Client: The target is bacterial FMN hydrolase / 5-amino-6-(5-phospho-D-ribitylamino)uracil phosphatase: MIHRAVIFDLGGVVLGSPLHAIAAYERELGIAEGFVNRRVAESGAQGAWARLERGELEMERFFREFESECATAGAAIDAREMFERMSEATLPRPEMIEAIRRIRGSGLRAAALTNNWVSEGEPARELAPLFDVFIESSVVGLRKPDPRIYRLACERLGVEPPEAAFLDDIGSNLKAARALGMATIKVVDPGQALRELERLLGLRLLG

The starting nanobody is: QVQLVESGGGLVQPGRSLRLSCAASGYIASGKDNAWYRQAPGKQRELVASIIGSRFIIYADSVKGRFTISRDNGKNTVYLQMNSLKPEDTAVYYCNVYAGKYWGQGTQVTVSS

Modelled complex:
């Protein structure tokens, strides 16, 4: 298959992962590792986190609702504090940014596809100039792994899903992309992901 | 049509400073991806510095603390302030915009005794 586009997640891919910050917060509070991620997964599409990512909740209401969900599940958390820590962990990854430039410089297109929320001074939006297409779940009202947000990304890129590669660090998001026929790369670290992407695209992206 | 014109290069002694300018036309630099690259003879072009949007600034390790990228929105111009220049900074310097799509013609910087 000849790929014409690459679709990137931001957090944990182009930016540092918020997941490490969540885990550190859980350890500090003495709650079970993975508690927050399990809470989000178990609440599903109707939970506070999913609604925040679709732009359906304001941050203050989200904090109260998510804290209530966690309390019902057995842990008291300070959601505002946790989100501040997540924000502080999201530093740009220079090797990923340079790879995006090389991809676009070669004539391929690049998109960002991020599950996010509306916040003051949104730092991820500063990356929009790197991409041909920049899709935010909170803006479009759809979130990964809903197949519709992947199709929207492909439509805006002018490609069919099998012509796109998709990079993310979350397994369920990758599974949804594979179901649409995209090539997928799970990001563990930038070097590993970029070596796989080089093989897929036939481009030099590292060094 | 996008045009980029670099200026400010020259011959200088080690330890001195230069300020490079990239004047853009047909493209608004404010809030965009703007970068400086350099290429020494016989070597591949390498990133020196970039400013992405208003917040994300990236420097090559070899220039951190010595070089500063900036943007003047009123003049639609991107700058590279190069302090404490070393012979290994000798190269043609290129500005780049629109994530790798548009390049200037380059300006020579030579750092020699």
């Amino acid at each position: 298959m000849i790929h014409r586009a690459v679709i990137f997640d931001l957090g944990g891919v182009v930016l540092g992962s918020p997941l490490h910050a969540i885990a550190a917060y859980e350890r500090e509070l003495g709650i079970a590792e993975g508690f927050v991620n399990r809470r989000v997964a178990e609440s599903g599409a109707q939970g506070a986190w999913a609604r925040l990512e679709r732009g359906e909740l304001e941050m203050e209401r989200f904090f109260r609702e998510f804290e209530s969900e966690c309390a019902t599940a057995g842990a008291a958390i300070d959601a505002r504090e946790m989100f501040e820590r997540m924000s502080e962990a999201t530093l740009p990854r220079p090797e990923m940014i340079e790879a995006i430039r090389r991809i676009r410089g070669s004539g391929l297109r690049a998109a960002a596809l991020t599950n996010n929320w509306v916040s003051e001074g949104e730092p991820a939006r500063e990356l929009a100039p790197l991409f041909d297409v920049f899709i935010e779940s909170s803006v479009v009202g759809l979130r990964k792994p809903d197949p519709r947000i992947y199709r929207l990304a492909c439509e805006r890129l002018g490609v069919e899903p099998p012509e796109a590669a998709f990079l993310d660090d979350i397994g369920s998001n990758l599974k949804a992309a594979r179901a649409l026929g995209m090539a997928t790369i799970k990001v563990v670290d930038p070097g590993q992901a970029l070596r796989e992407l080089e093989r897929l695209l036939g481009l030099r992206l590292l060094g | 049509q996008v045009q980029l014109v670099e200026s400010g290069g020259g011959l200088v002694q080690p330890g001195r400073s230069l300020r490079l300018s990239c004047a853009a036309s047909g493209y608004i630099a404010s809030g965009k991806d703007n970068a400086w690259y350099r290429q020494a003879p016989g070597k591949q072009r390498e990133l020196v510095a970039s400013i992405i949007g208003s917040r994300f600034i990236i420097y090559a390790d070899s220039v951190k603390g010595r070089f500063t990228i900036s943007r003047d929105n009123g003049k639609n111009t991107v700058y590279l302030q190069m302090n404490s220049l070393k012979p290994e900074d000798t190269a043609v310097y290129y500005c780049n915009v629109y994530a790798g799509k548009y390049w200037g013609q380059g300006t020579q910087v030579t750092v020699s005794s």

Consultant: Every structure and binding effect here is a computed prediction, not a measurement.

Client: Numbering sequentially along each chain, does binding survive the binder change Gly53Asp intact?

Consultant: No, predicted binding weakens greatly. Gly53, in CDR2, only grazes target Glu126 and Pro129, and the variant has no reliable pose. Aspartate may crowd this spot or repel the glutamate.

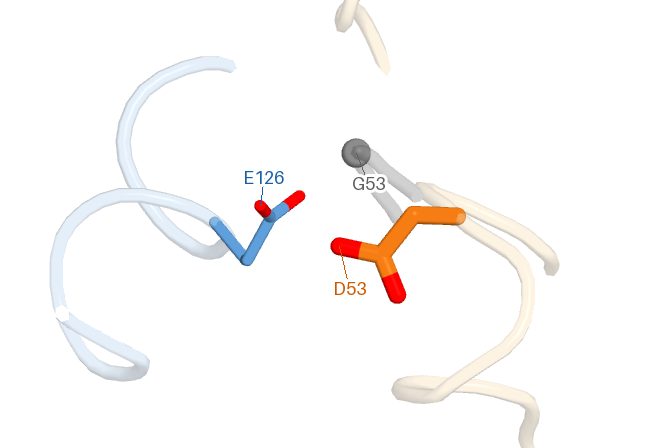
Gly53Asp overlaid on the earlier pose near target Glu126, with the old residue gray, the new orange and the target blue. Throughout, dashed lines are the polar contacts of just the one model drawn; the text follows the consensus of the predictions, so the two can differ.

Client: Does Gly31His retain, exceed or fall short of the starting design's binding?

Consultant: It is predicted to exceed it, and becomes the incumbent, the design the next step builds on. In CDR1, glycine hardly reaches target Pro129, whereas histidine rests against it and hydrogen-bonds to its backbone, plausibly explaining the gain. Binder Lys32 also meets that proline now.

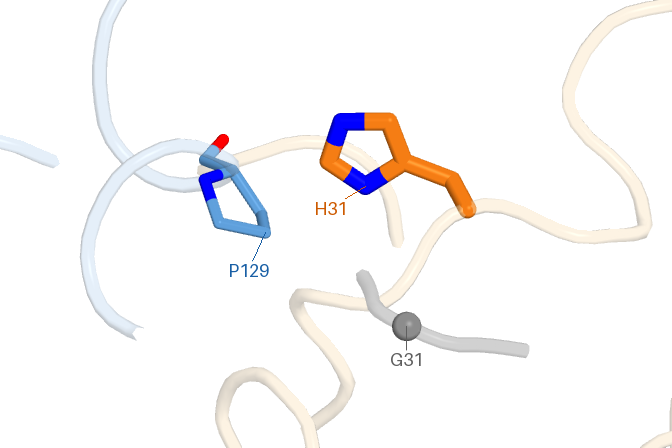
Gly31His beside target Pro129, with the earlier binder overlaid on the new pose.

Client: Would swapping the incumbent for the His31Ile variant improve our hit?

Consultant: No, it is a large predicted setback. Isoleucine loses the hydrogen bond and only brushes target Pro129, which binder Lys32 also leaves. A branched hydrocarbon apparently cannot replace the polar ring.

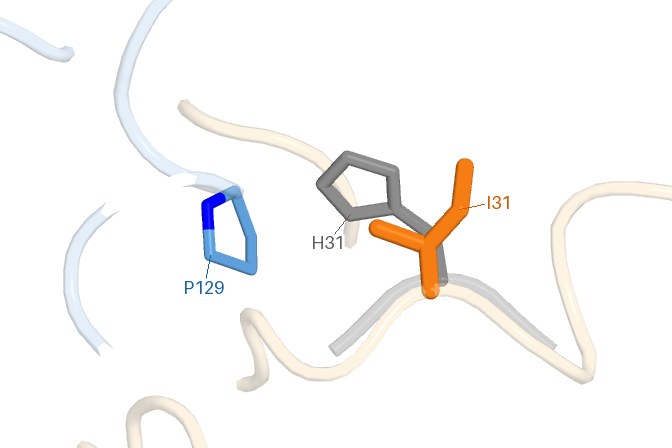
His31Ile beside target Pro129.

Client: If His31Ile, Lys32His and Ile52Val were adopted together, would they be worth keeping?

Consultant: No, modelled binding declines. Ile31 has no stable contact, His32 keeps target Pro129, and the shorter Val52 in CDR2 holds target Leu127 and Leu130 but loses Ile97 and Pro129. Binder Arg55 gains a salt bridge to target Glu126. The decline is milder than with His31Ile alone, but neither added change can be singled out.

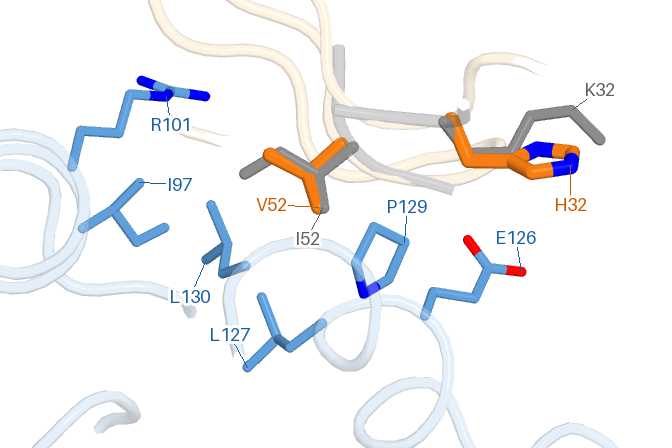
Ile52Val and Lys32His among target Ile97, Leu127, Pro129 and Leu130.

Client: With Tyr98Asp, would the binder hold the target more firmly?

Consultant: Yes, more firmly in the prediction, so it joins His31 in the incumbent. The CDR3 tyrosine scarcely touches target Arg104, while aspartate forms a salt bridge with it. Pairing that helix residue's positive charge probably supplies the benefit.

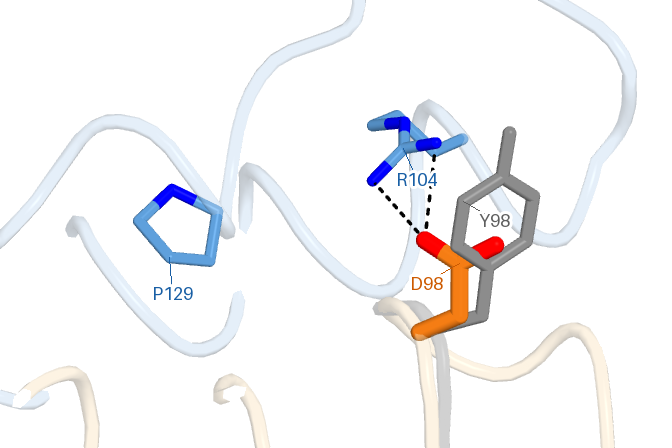
Tyr98Asp with target Arg104 and Pro129.

Client: True or false: Ile58Phe strengthens binding.

Consultant: False; computed binding is essentially unchanged, and the incumbent stays. This CDR2 isoleucine already lies against target Pro94 and Ile97. The larger ring also reaches target Pro92, without evident benefit.

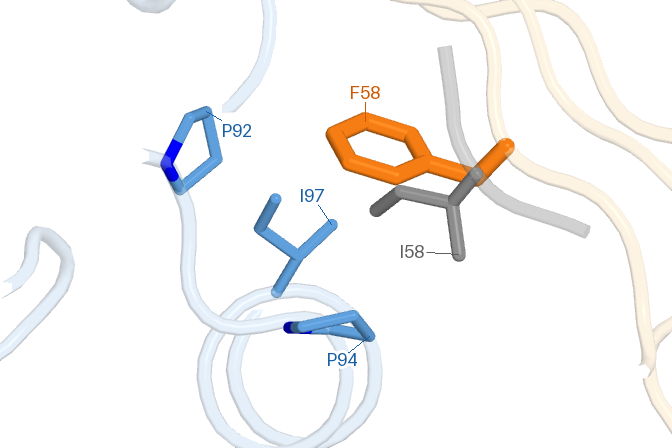
Ile58Phe with target Pro92, Pro94 and Ile97.

Client: Does binding survive Ile28Thr intact?

Consultant: No, it is predicted to weaken. Neither residue at this CDR1 position keeps contact with the target. Elsewhere, binder His31 stops packing against target Pro129, and binder Ala99 against target Arg101, so the effect may come indirectly through loop shape.

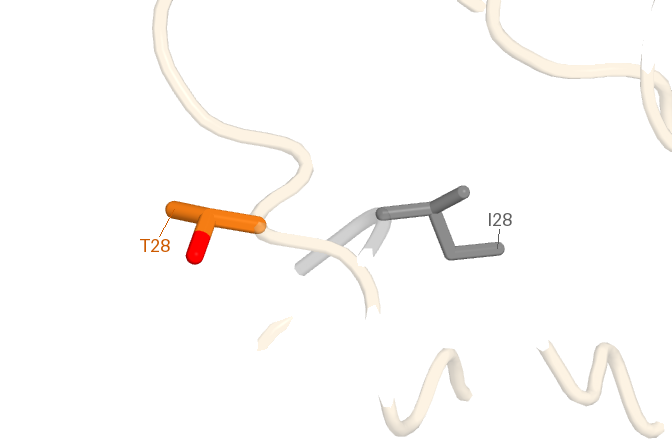
Ile28Thr, with no target residue near enough to draw.

Client: Does Asp33Glu retain, exceed or fall short of the incumbent's binding?

Consultant: It falls far short in the model. This CDR1 position keeps its salt bridge to target Arg101, but binder residues 31, 32 and 33 all lose their packing against target Pro129, and binder Ile52 leaves target Ile97. The extra methylene seems to preserve the charge pair at the expense of the surrounding fit.

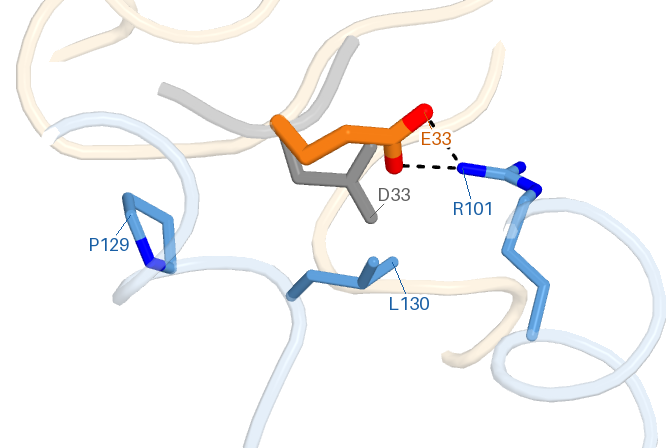
Asp33Glu with target Arg101, Pro129 and Leu130.

Client: Would a variant combining Phe56Tyr, Ile57Thr and Lys101Ile improve our hit?

Consultant: No, it is a predicted lateral move, and is not kept. In CDR2, Tyr56 preserves the ring's contacts with target Pro92, Pro123, Glu126 and Leu127, adding a hydrogen bond to the Pro123 backbone; position 57 stays unengaged. In CDR3, Ile101 lies against target Arg104, where lysine placed a like charge. Losses elsewhere, including binder Ile58 against target Ile97, may offset these gains.

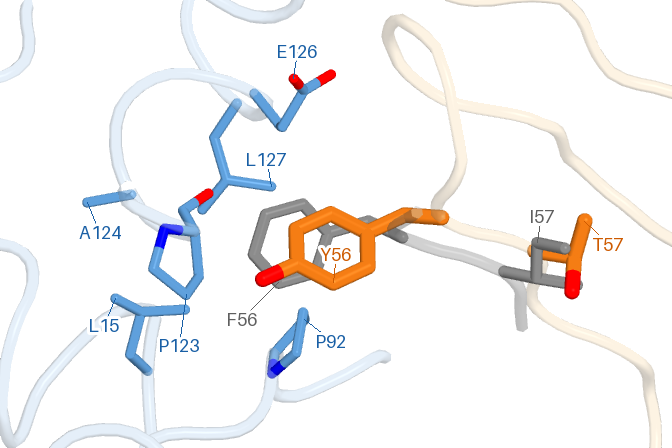
Phe56Tyr and Ile57Thr near target Pro92, Pro123, Glu126 and Leu127.

Client: If Ala99Val were adopted, would it be worth keeping?

Consultant: No, expected binding declines sharply. This CDR3 alanine sits against target Arg101 and Arg104. Valine adds target Leu130, but binder residues 31 to 33 lose their packing on target Pro129. The added bulk may displace CDR1.

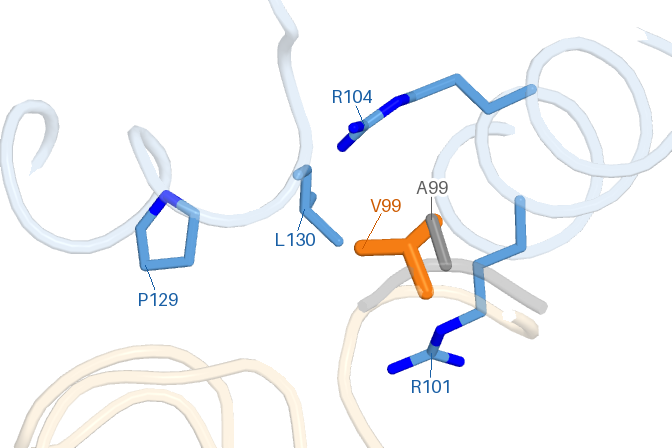
Ala99Val with target Arg101, Arg104, Pro129 and Leu130.

Client: Would Ala35Tyr give a firmer hold?

Consultant: No, a far weaker one is predicted. Ala35, in CDR1, just skims target Arg101, and the tyrosine variant cannot be placed with confidence. There is probably too little room for a ring.

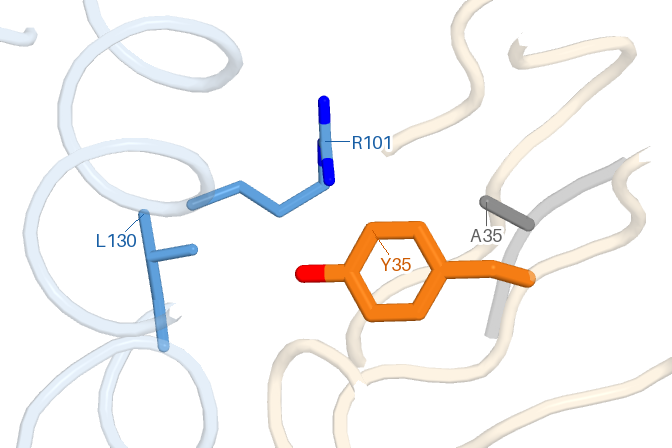
Ala35Tyr with target Arg101 and Leu130.

Client: True or false: Asp33Pro strengthens binding.

Consultant: False; modelled binding gets much weaker, with no dependable pose. Proline removes the charge that pairs with target Arg101 and constrains the backbone; either could matter.

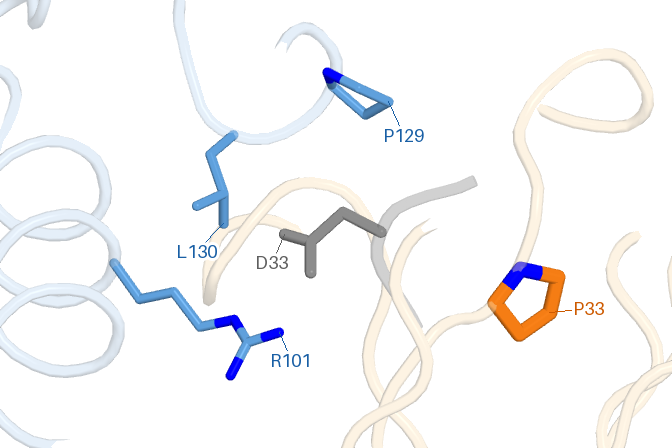
Asp33Pro overlaid on the earlier pose near target Arg101, Pro129 and Leu130.

Client: Does binding survive Asp98Arg intact?

Consultant: No, it weakens severely in the prediction, and the pose becomes uncertain. The salt-bridge partner of target Arg104 is replaced by another positive charge, so repulsion is a likely cause.

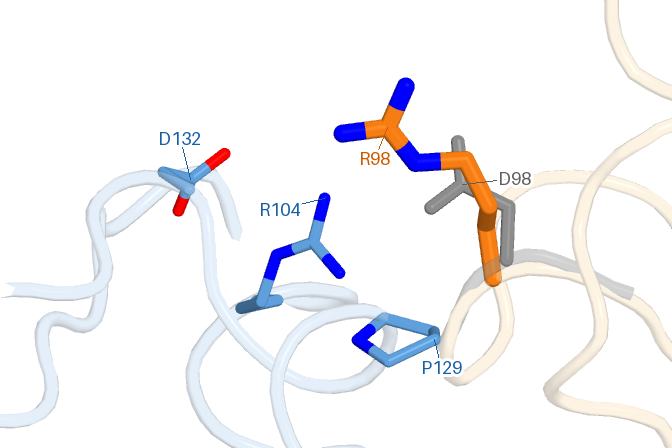
Asp98Arg overlaid on the earlier pose near target Arg104, Pro129 and Asp132.

Client: Does combining His31Gly, Ile58Phe and Lys101Ile retain, exceed or fall short of the incumbent's binding?

Consultant: It is computed to exceed it, and becomes the incumbent. Ile101 again replaces a like charge near target Arg104 with packing. Gly31 largely releases target Pro129, and Phe58 touches target Pro94 but not Ile97, while binder Asp33 gains target Leu130. Relieved repulsion may help, but Ile58Phe and Lys101Ile each appeared in a neutral step, so the credit belongs to the combination.

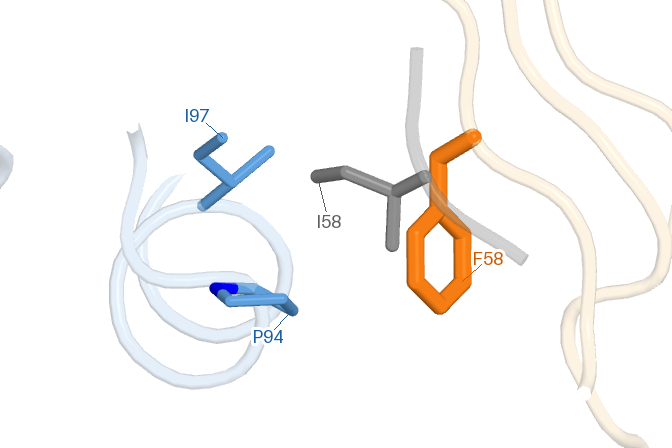
Ile58Phe with target Pro94 and Ile97.

Client: Would swapping the incumbent for the Phe58Thr variant improve our hit?

Consultant: No, it is a predicted setback. The ring's contact with target Pro94 disappears, and threonine finds no lasting replacement. Since isoleucine also reaches that proline, a sizeable nonpolar side chain seems preferred.

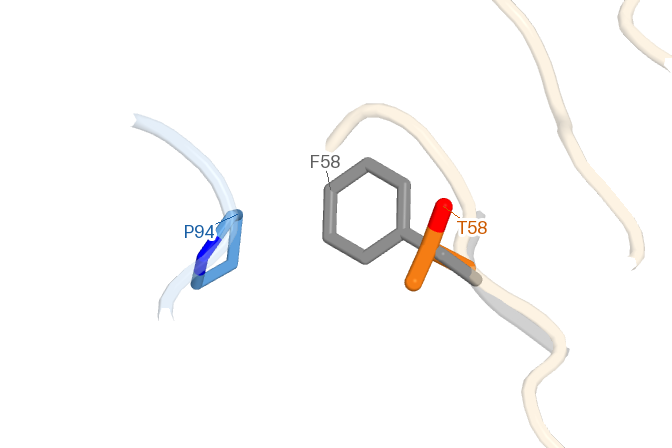
Phe58Thr beside target Pro94.

Client: If Asp33Glu were adopted in this incumbent, would it be worth keeping?

Consultant: No, predicted binding again declines steeply. Aspartate pairs with target Arg101 and rests on target Leu130, whereas glutamate yields no trustworthy pose. Length evidently matters alongside charge.

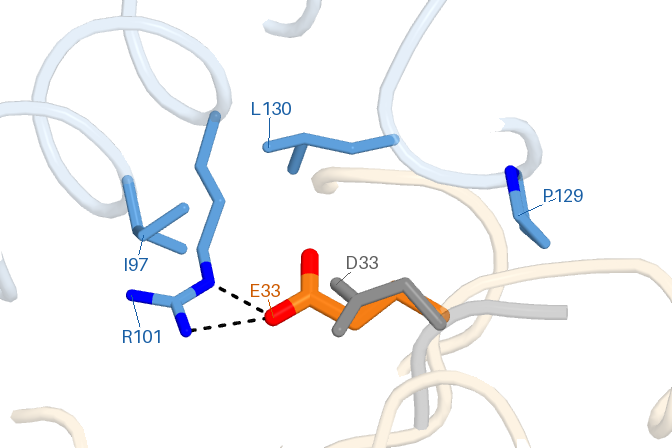
Asp33Glu with target Ile97, Arg101, Pro129 and Leu130.

Client: Which design comes out best overall?

Consultant: The one carrying Ile58Phe, Tyr98Asp and Lys101Ile, with position 31 back to glycine. Its modelled interface is confident, and it is predicted to bind far better than the start: QVQLVESGGGLVQPGRSLRLSCAASGYIASGKDNAWYRQAPGKQRELVASIIGSRFIFYADSVKGRFTISRDNGKNTVYLQMNSLKPEDTAVYYCNVDAGIYWGQGTQVTVSS

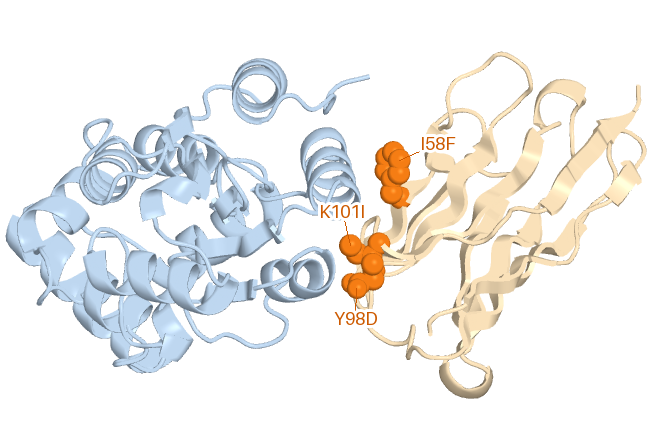
The final complex, with the target pale blue, the binder pale orange and side chains differing from the start as orange spheres.

Client: What does this target want from a binder?

Consultant: The predictions favor aspartates at binder positions 33 and 98, facing target Arg101 and Arg104. They favor nonpolar packing from CDR2: Ile52 against target Ile97, Leu127 and Leu130, an aromatic ring at 56, and isoleucine or phenylalanine at 58 against target Pro94. Isoleucine at binder 101 is supported only in combination, and histidine or glycine at 31 depends on context. Binder Tyr37, Ser50 and Ser54 hydrogen-bond to target Glu98, Arg101 and Glu126 respectively, though no step tests them.

On the binder, the predictions argue against glutamate or proline at 33, arginine at 98, isoleucine at 31 and threonine at 28 or 58, and they favor keeping Ala35, Gly53 and Ala99 small.